# Minibinder recognition of ADP-ribosylation factor-like protein 8B

The target was ADP-ribosylation factor-like protein 8B.

Target sequence: MAGIFRTIYDWLLRLFWATEMDVTMIGLQNAGKSSLLRVLAGGEFTIDSIPTIGFNTKKVQKGHVTLKCWDLGGQPRFRPMWERYCRGVNAIVYIVDAADQPALPIATEELHDLLNKPSLEGIPLLVLGNKSDLPNKLSVDEIIEEMDLKSITRREVSCYGISAKEETNLDAVLHWLIARASR

Starting binder sequence: SDERLRRLAELYLADVRRSPEMREEYRKAGIDVDSPAGQEAIRRGVALYILSYDRYFEEQAGNPRLPPPEQSPEFRRLRREAERVFEEAARQ

Predicted complex (target, then binder):
């Protein structure tokens, strides 16, 4: 039966890429965005550079899914440009390194500043604590507390621990995203 | 909704029947993907798999904390039921 459940998981992954949706995936440098994209795309994806105005962004498209990947390190004066790439998406996925607690205050400030933009109101948010396989990682409860996620209103907010390296809990992430397609 | 689950189950079954790799996994499990009984087991099994996540996320509605799905008794029940569906089909 394990082989059948793996078969369903692999189908769910293909369904995600076949689904018509836009997802913006953001997080600080080294939070694991590239590793997660590689796992989800199976090592095959198209990378387009979005024109750079003082920030690094990447666009990954496979099938009907467009993932916009942002390097959120950087200066606050460029934050208005981040809003442009989140407009109209089906979901925002915010990836944090659960084992890099010193980066969490910066990640929190940038997330809240972004979500305060009125044009992004209502877009579902999924916060992913990546590297949940590491021994000194923050728990989901600690991420929620440290990032003040309960204070975020006017949108659905969920937080989940994953490991892109070990593919932990990725089927739940795929299901969460597919359920919000074409909203 | 039940209509969404039924549609996803039909899409999954169609992909199983077209894919040599997926057919082989069901053959190894002893399920005939071309028989009516095998097809019904595949539809029901995948619908239960998807429903386990639907119910888990419904249970967690409004809660930003998503515990591991295995901590949900309803998730475990639905996944065990999916297992039973495939096991019964394998005996036929």
């Amino acid at each position: 039966m394990a082989g059948i459940f793996r078969t369903i998981y692999d189908w769910l992954l293909r369904l995600f890429w076949a689904t018509e949706m836009d997802v913006t995936m953001i997080g600080l440098q080294n939070a694991g965005k590239s590793s997660l994209l590689r796992v989800l795309a199976g090592g095959e994806f198209t990378i387009d550079s979005i024109p750079t105005i003082g920030f690094n962004t990447k666009k990954v498209q496979k099938g009907h899914v467009t993932l916009k990947c942002w390097d959120l390190g950087g200066q606050p004066r460029f934050r208005p440009m981040w809003e442009r790439y989140c407009r109209g998406v089906n979901a925002i996925v915010y990836i944090v390194d659960a084992a890099d607690q010193p980066a969490l205050p910066i990640a929190t400030e940038e997330l809240h500043d972004l979500l305060n933009k009125p044009s992004l109101e209502g877009i579902p948010l999924l916060v992913l604590g990546n590297k949940s396989d590491l021994p000194n990682k923050l728990s989901v409860d600690e991420i929620i507390e440290e990032m003040d996620l309960k204070s975020i209103t006017r949108r659905e907010v969920s937080c989940y621990g994953i490991s892109a390296k070990e593919e932990t809990n990725l089927d739940a992430v795929l299901h969460w995203l597919i359920a919000r397609a074409s909203r | 909704s039940d209509e969404r689950l039924r549609r996803l189950a039909e899409l999954y079954l169609a992909d199983v029947r077209r894919s040599p790799e997926m057919r082989e996994e069901y053959r190894k499990a002893g399920i005939d993907v071309d028989s009516p009984a095998g097809q019904e087991a595949i539809r029901r099994g995948v619908a239960l798999y998807i429903l386990s996540y639907d119910r888990y996320f419904e249970e967690q509605a409004g809660n930003p904390r998503l515990p591991p799905p295995e901590q949900s008794p309803e998730f475990r029940r639905l996944r065990r039921e999916a297992e039973r569906v495939f096991e019964e089909a394998a005996r036929q």

All structures and effects on binding described here were computed predictions, not measurements.

## The binder's loop and first two helices

In trial 1, when E25I and P64L were introduced into the starting design, predicted binding improved. On binder helix 2, Glu25 had only grazed the target's N-terminal helix, whereas Ile25 packed against its Ile4 and Thr7. In the binder's loop, Pro64 had rested on target Ile144 and formed a backbone hydrogen bond with target Cys159. Leu64 kept both interactions and also reached target Leu149, Lys150, Val157 and Ser158. Each new side chain plausibly buried more nonpolar surface, although this trial could not divide the credit. The double mutant became the baseline.

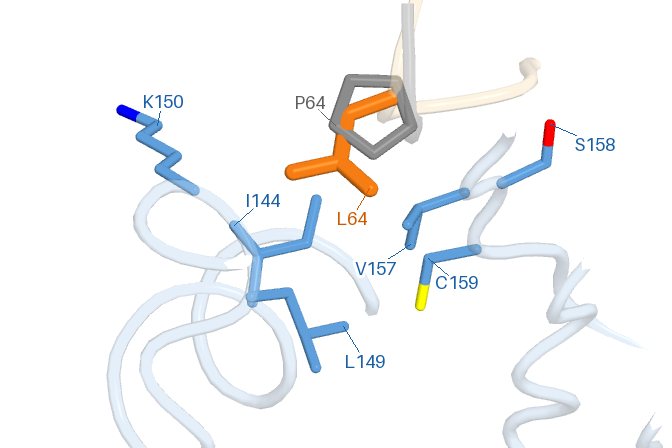
P64L, with the old side chain in gray, the new one in orange, and target Ile144, Leu149, Lys150, Val157, Ser158 and Cys159 in blue. Each close-up shows one of several predicted models, with close polar atoms joined by dashes; some don't hold up in repeat predictions, and the text doesn't count them.

Predicted binding with L64P and L66F, the loop mutations of trial 2, worsened sharply. The restored proline only brushed target Val157, giving up the leucine's packing and the backbone bond to target Cys159. Binder Phe66 still lay against target Ser158 and Tyr160 and added Trp176, but lacked the backbone bond that Leu66 had made to Cys159. An extra aromatic contact apparently could not make up for loosening the loop from the target's strand.

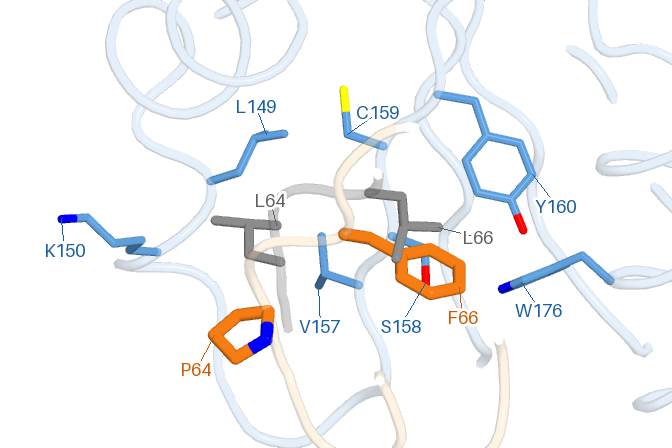
L64P and L66F beside target Leu149, Lys150, Val157 through Tyr160, and Trp176.

With L11Y on binder helix 1, the modelled complex of trial 3 seemed more tightly bound. Like the leucine before it, Tyr11 hardly met target Trp11, so its own contacts did not explain the gain. Nearby, however, binder Tyr12 gained a hydrogen bond to target Thr7, and binder Ile50 settled against target Trp11. Binder Asp15 exchanged its hydrogen bond to that tryptophan for a salt bridge with target Arg14. The tyrosine may have acted indirectly, by adjusting how its neighbors sat. L11Y joined E25I and P64L in the baseline.

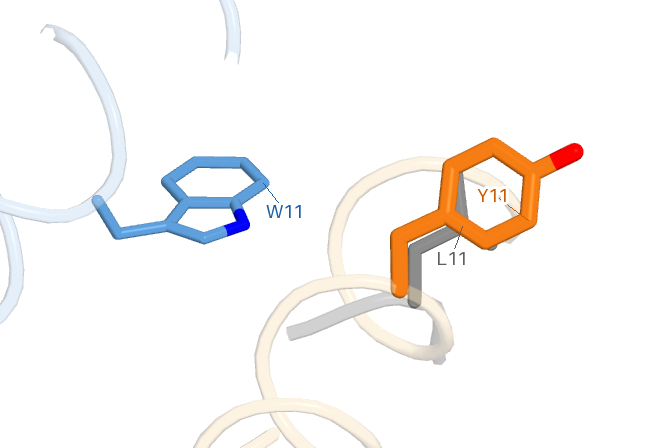
L11Y beside target Trp11.

## Helices 3 and 4 and the loop between them

With V46H and F57L, both on binder helix 3, the design in trial 4 was predicted to bind far less avidly. His46 occupied the valine's place against target Ile8 and Trp11, bringing a polar ring to a nonpolar surface. Leu57 kept the phenylalanine's contacts with target His175 and Trp176 but no longer reached Ala172. Binder Ile50 also parted from target Trp11. Either mutation could have been responsible, and the pair was not retained.

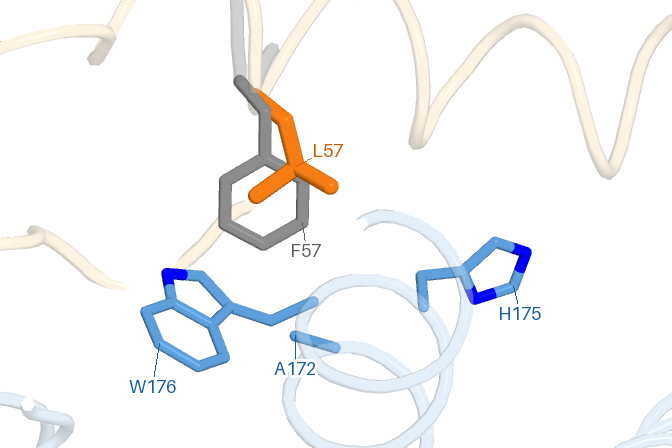
F57L with target Ala172, His175 and Trp176.

When E83S was introduced into binder helix 4 in trial 5, predicted binding was left essentially unchanged. Glu83 had leaned on target Phe5, while the shorter serine merely skimmed Phe5 and Met1. The glutamate's packing therefore seemed to contribute little, and the baseline stayed as it was.

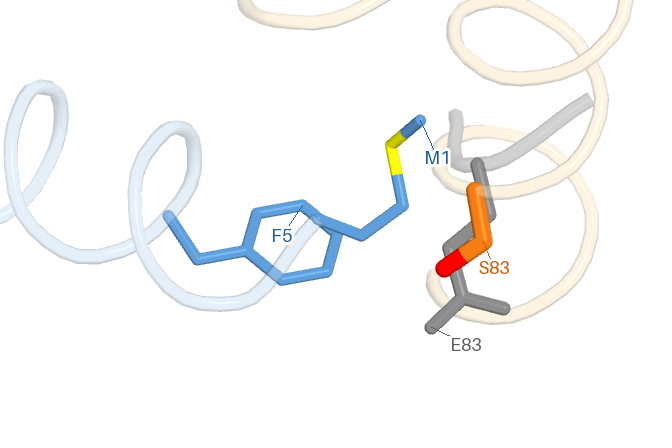
E83S near target Met1 and Phe5.

In trial 6, computed binding with L64D and F86Y worsened greatly. Of the patch that binder Leu64 had covered, Asp64 touched only target Lys150, and the backbone bond to target Cys159 disappeared. A carboxylate is costly to bury among aliphatic side chains, even with a lysine nearby. On binder helix 4, Tyr86 kept the phenylalanine's contacts with target Met1 and Ile4 but lost Phe5 and Ile8, perhaps because its hydroxyl fitted poorly there. Both mutations put polar groups at hydrophobic sites, and their costs could not be separated.

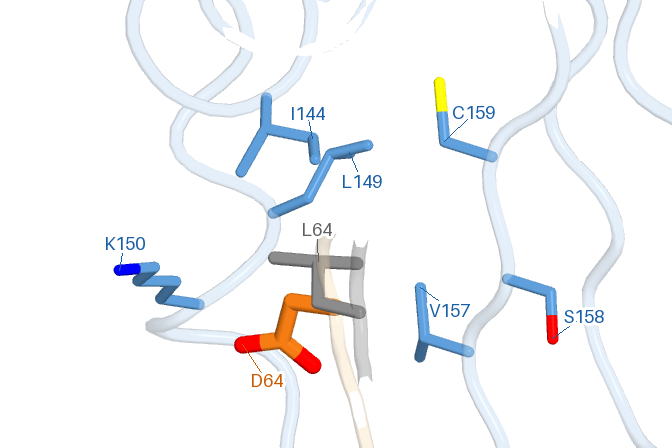
L64D with target Ile144, Leu149, Lys150 and Val157 through Cys159.

With N63S in the binder's loop, the predicted complex of trial 7 seemed just as tightly bound. Asn63 had made only glancing contact with target Val157 and Ser158, whereas Ser63 formed a backbone hydrogen bond with Ser158. Such a bond may do little more than replace one to water. The mutation was not carried forward.

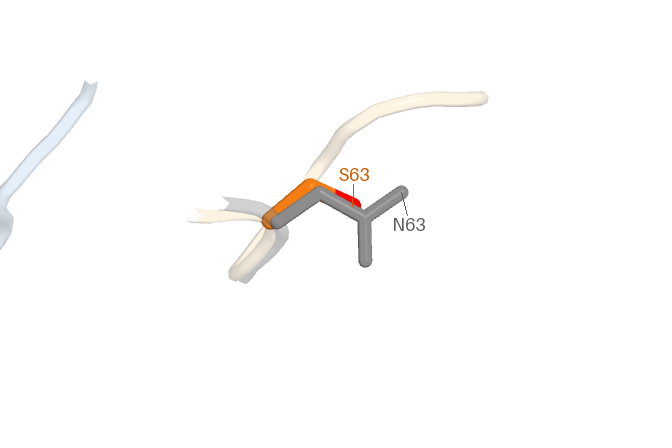
N63S, with no target residue close enough to be drawn.

With R43K on helix 3, the binder in trial 8 was expected to bind just as before. Neither arginine nor lysine made lasting contact with the target, and the exchange preserved the positive charge, so the baseline kept Arg43. As in trials 5 and 7, binder Tyr49 lost its contact with target Leu12 at no evident cost, which suggested that this contact was dispensable.

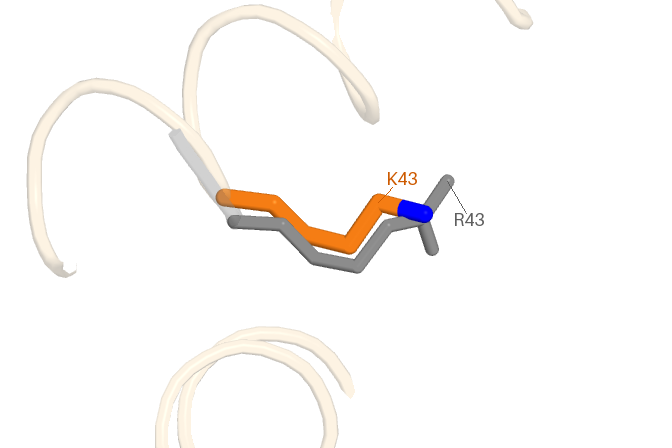
R43K, with no target residue near enough to appear.

## The contact with target Ala172, His175 and Trp176

When F57L alone was introduced into the baseline in trial 9, predicted binding was weakened. The leucine again touched target His175 and Trp176 but fell short of Ala172, suggesting that the broader phenyl ring covered this helical surface better. Farther away, binder Asp15 lost its salt bridge to target Arg14, and binder Ile50 left target Trp11. The decline was smaller than in trial 4, implying that V46H had added to that loss.

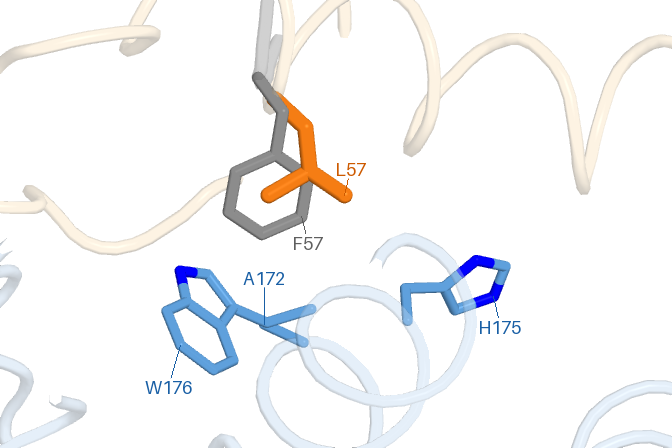
F57L as a single mutation, beside target Ala172, His175 and Trp176.

Modelled binding with E21A and F57L, in trial 10, also worsened. Position 21 on binder helix 2 had no persistent contact with the target as either glutamate or alanine. Binder Leu57 once more missed target Ala172, the salt bridge to target Arg14 was lost, and binder Met22 came away from target Thr7. Since the outcome resembled that of F57L alone, E21A appeared to matter little.

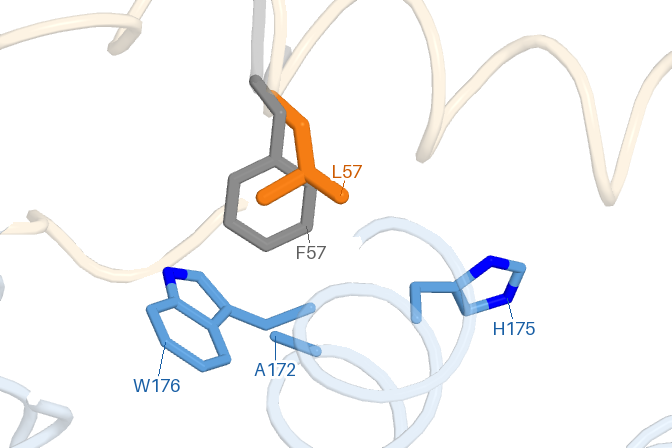
F57L in trial 10, with target Ala172, His175 and Trp176.

## The target's N-terminal helix and the patch around its Ile144

With Y26S and R65F, the binder in trial 11 was predicted to bind far less avidly. In the baseline, Tyr26 on binder helix 2 had covered target Ile4, while Arg65 in the loop had lain along target Val140 and Ile144 and formed a salt bridge with Asp141. The mutant could not be placed reliably on the target, so its contacts were unknown. Removing a ring at one site and a complementary charge at the other could both have contributed.

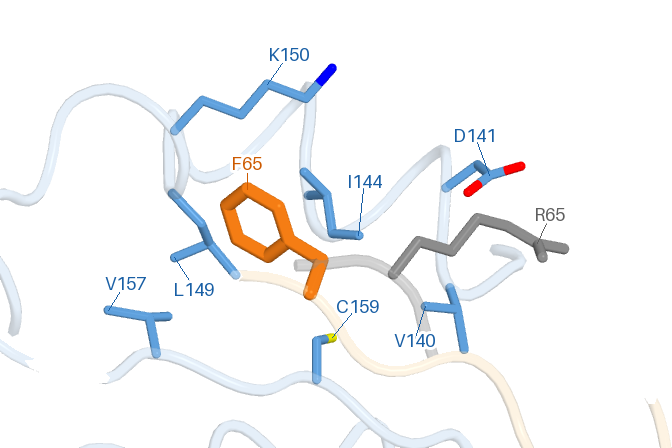
R65F with target residues including Val140, Asp141 and Ile144.

When R65W and A82F were introduced in trial 12, predicted binding was greatly weakened. Binder Trp65 touched target Val140 but lost the arginine's hold on Ile144 and Asp141. On binder helix 4, Ala82 had met only target Phe5, whereas Phe82 also reached Ile8, Tyr9 and Leu12. The binder shifted as a whole, however: its Leu8 left target Trp11, and its Tyr12 lost target Thr7 and Ile8. The bulky ring may have pushed the helices out of register, although the missing salt bridge was also a plausible cause.

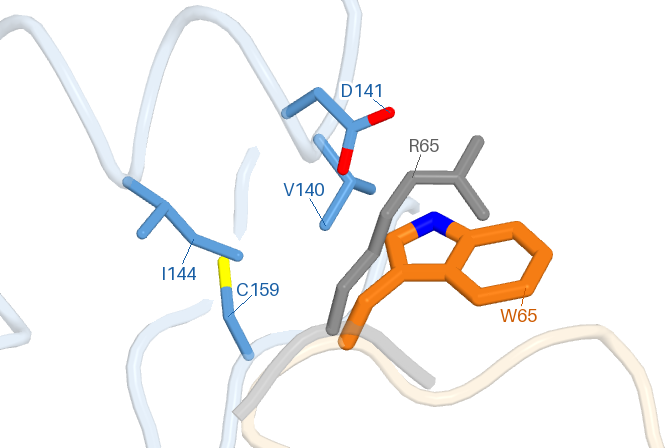
R65W with target Val140, Asp141, Ile144 and Cys159.

In trial 13, predicted binding with V46H alone worsened. The histidine on binder helix 3 met target Ile8 and Trp11, as valine had, but neighboring Ile50 lost its contact with that tryptophan, just as in trial 4. A larger, more polar side chain probably suited this hydrophobic site less well, despite touching the same partners. Each mutation of trial 4 had thus proved unfavorable in the models, and the pair more so.

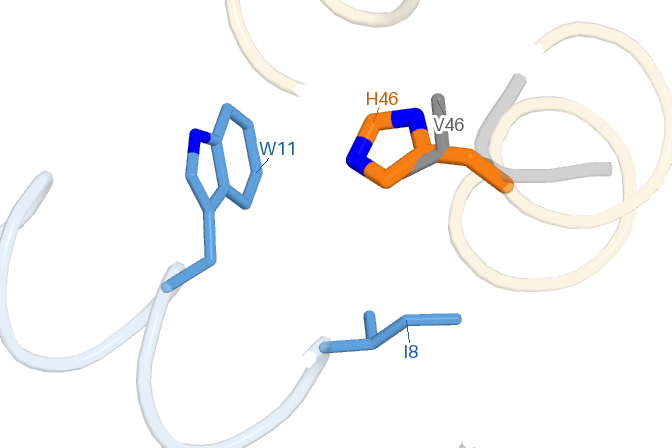
V46H beside target Ile8 and Trp11.

With Y12I and F57W, the modelled complex of trial 14 seemed much more loosely bound. On binder helix 1, Ile12 stayed against target Trp11 but lost the tyrosine's hydrogen bond to Thr7 and its packing against Ile8. Binder Ile25 and Ile50 also withdrew from target Ile4 and Trp11, respectively. On helix 3, Trp57 preserved the phenylalanine's contacts and added a hydrogen bond to the backbone of target Ala172. These changes pointed toward Y12I as the likelier cause, but neither mutation was tested alone.

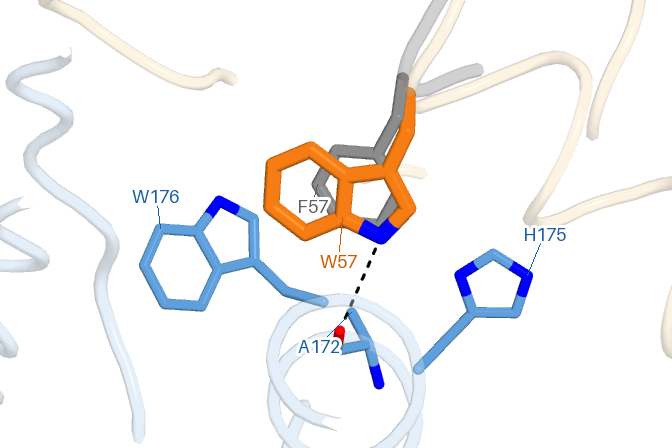
F57W with target Ala172, His175 and Trp176.

With L64P alone, the binder in trial 15 was expected to bind much less avidly. This time the loop's proline kept the backbone bond to target Cys159, but it packed only against Val157, leaving target Ile144, Leu149, Lys150 and Ser158. A large loss with that bond intact suggested that the leucine side chain itself anchored the loop. It also showed that L64P could have accounted for the result of trial 2, leaving the effect of L66F unresolved.

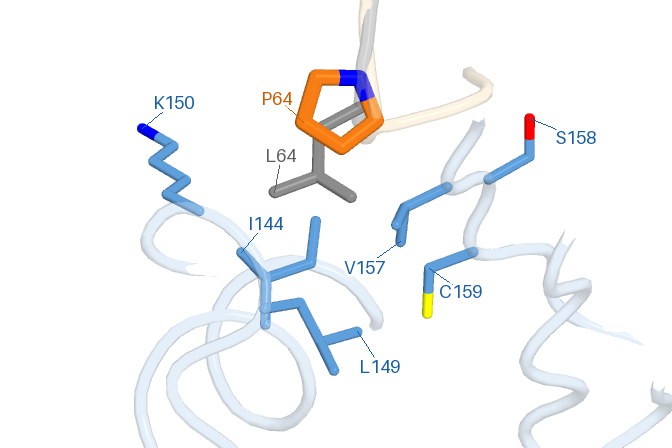
L64P with target Ile144, Leu149, Lys150 and Val157 through Cys159.

Predicted binding with Y26F and F86P, in trial 16, worsened. On binder helix 2, Phe26 rested on target Ile4 as the tyrosine had. On helix 4, Pro86 retained target Met1 and Ile4 but lost the phenylalanine's contacts with Phe5 and Ile8. Proline offers less surface and tends to disrupt helices, which made F86P the more probable cause, though it was not isolated.

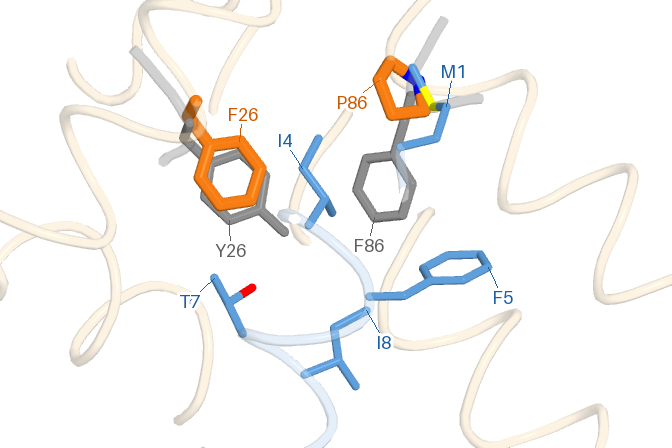
F86P and Y26F with target Met1, Ile4, Phe5, Thr7 and Ile8.

## The whole interface

The best design was the baseline established in trial 3, carrying L11Y, E25I and P64L. It was predicted to bind far better than the starting design, and its interface was modelled with confidence.

Final binder sequence: SDERLRRLAEYYLADVRRSPEMREIYRKAGIDVDSPAGQEAIRRGVALYILSYDRYFEEQAGNLRLPPPEQSPEFRRLRREAERVFEEAARQ

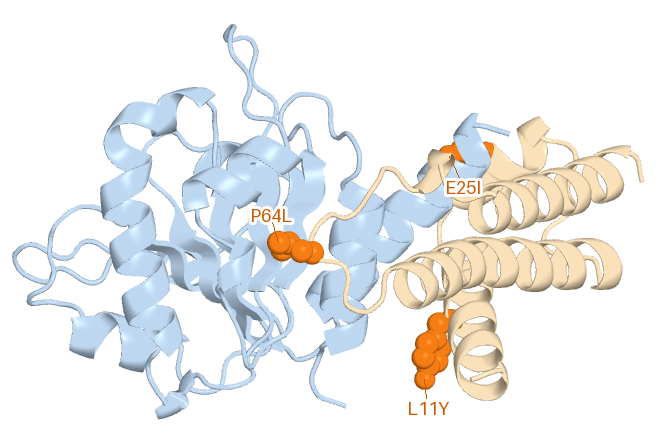
The final complex, with the target in pale blue, the binder in pale orange, and the side chains changed by L11Y, E25I and P64L as orange spheres.

Around the target's N-terminal helix, the predictions favored a largely hydrophobic cradle for Ile4, Phe5, Ile8 and Trp11. The binder supplied aromatic Tyr12, Tyr26 and Phe86, aliphatic Ile25, Val46 and Ile50, and small Ala82. Binder Tyr11 seemed to help indirectly, accompanying polar links from Tyr12 to target Thr7 and from Asp15 to target Arg14. At target Ala172, His175 and Trp176, phenylalanine was preferred to leucine at binder position 57. In the binder's loop, the clearest preference was for leucine at 64, alongside backbone bonds from positions 64 and 66 to target Cys159 and the pairing of Arg65 with target Asp141.

The predictions disfavored proline at binder position 64, histidine at 46 and leucine at 57, each on its own. Aspartate at 64, aromatic residues at 65 or 82, loss of the ring at 12 or 26, and tyrosine or proline at 86 also appeared best avoided, although that evidence came only from paired mutations.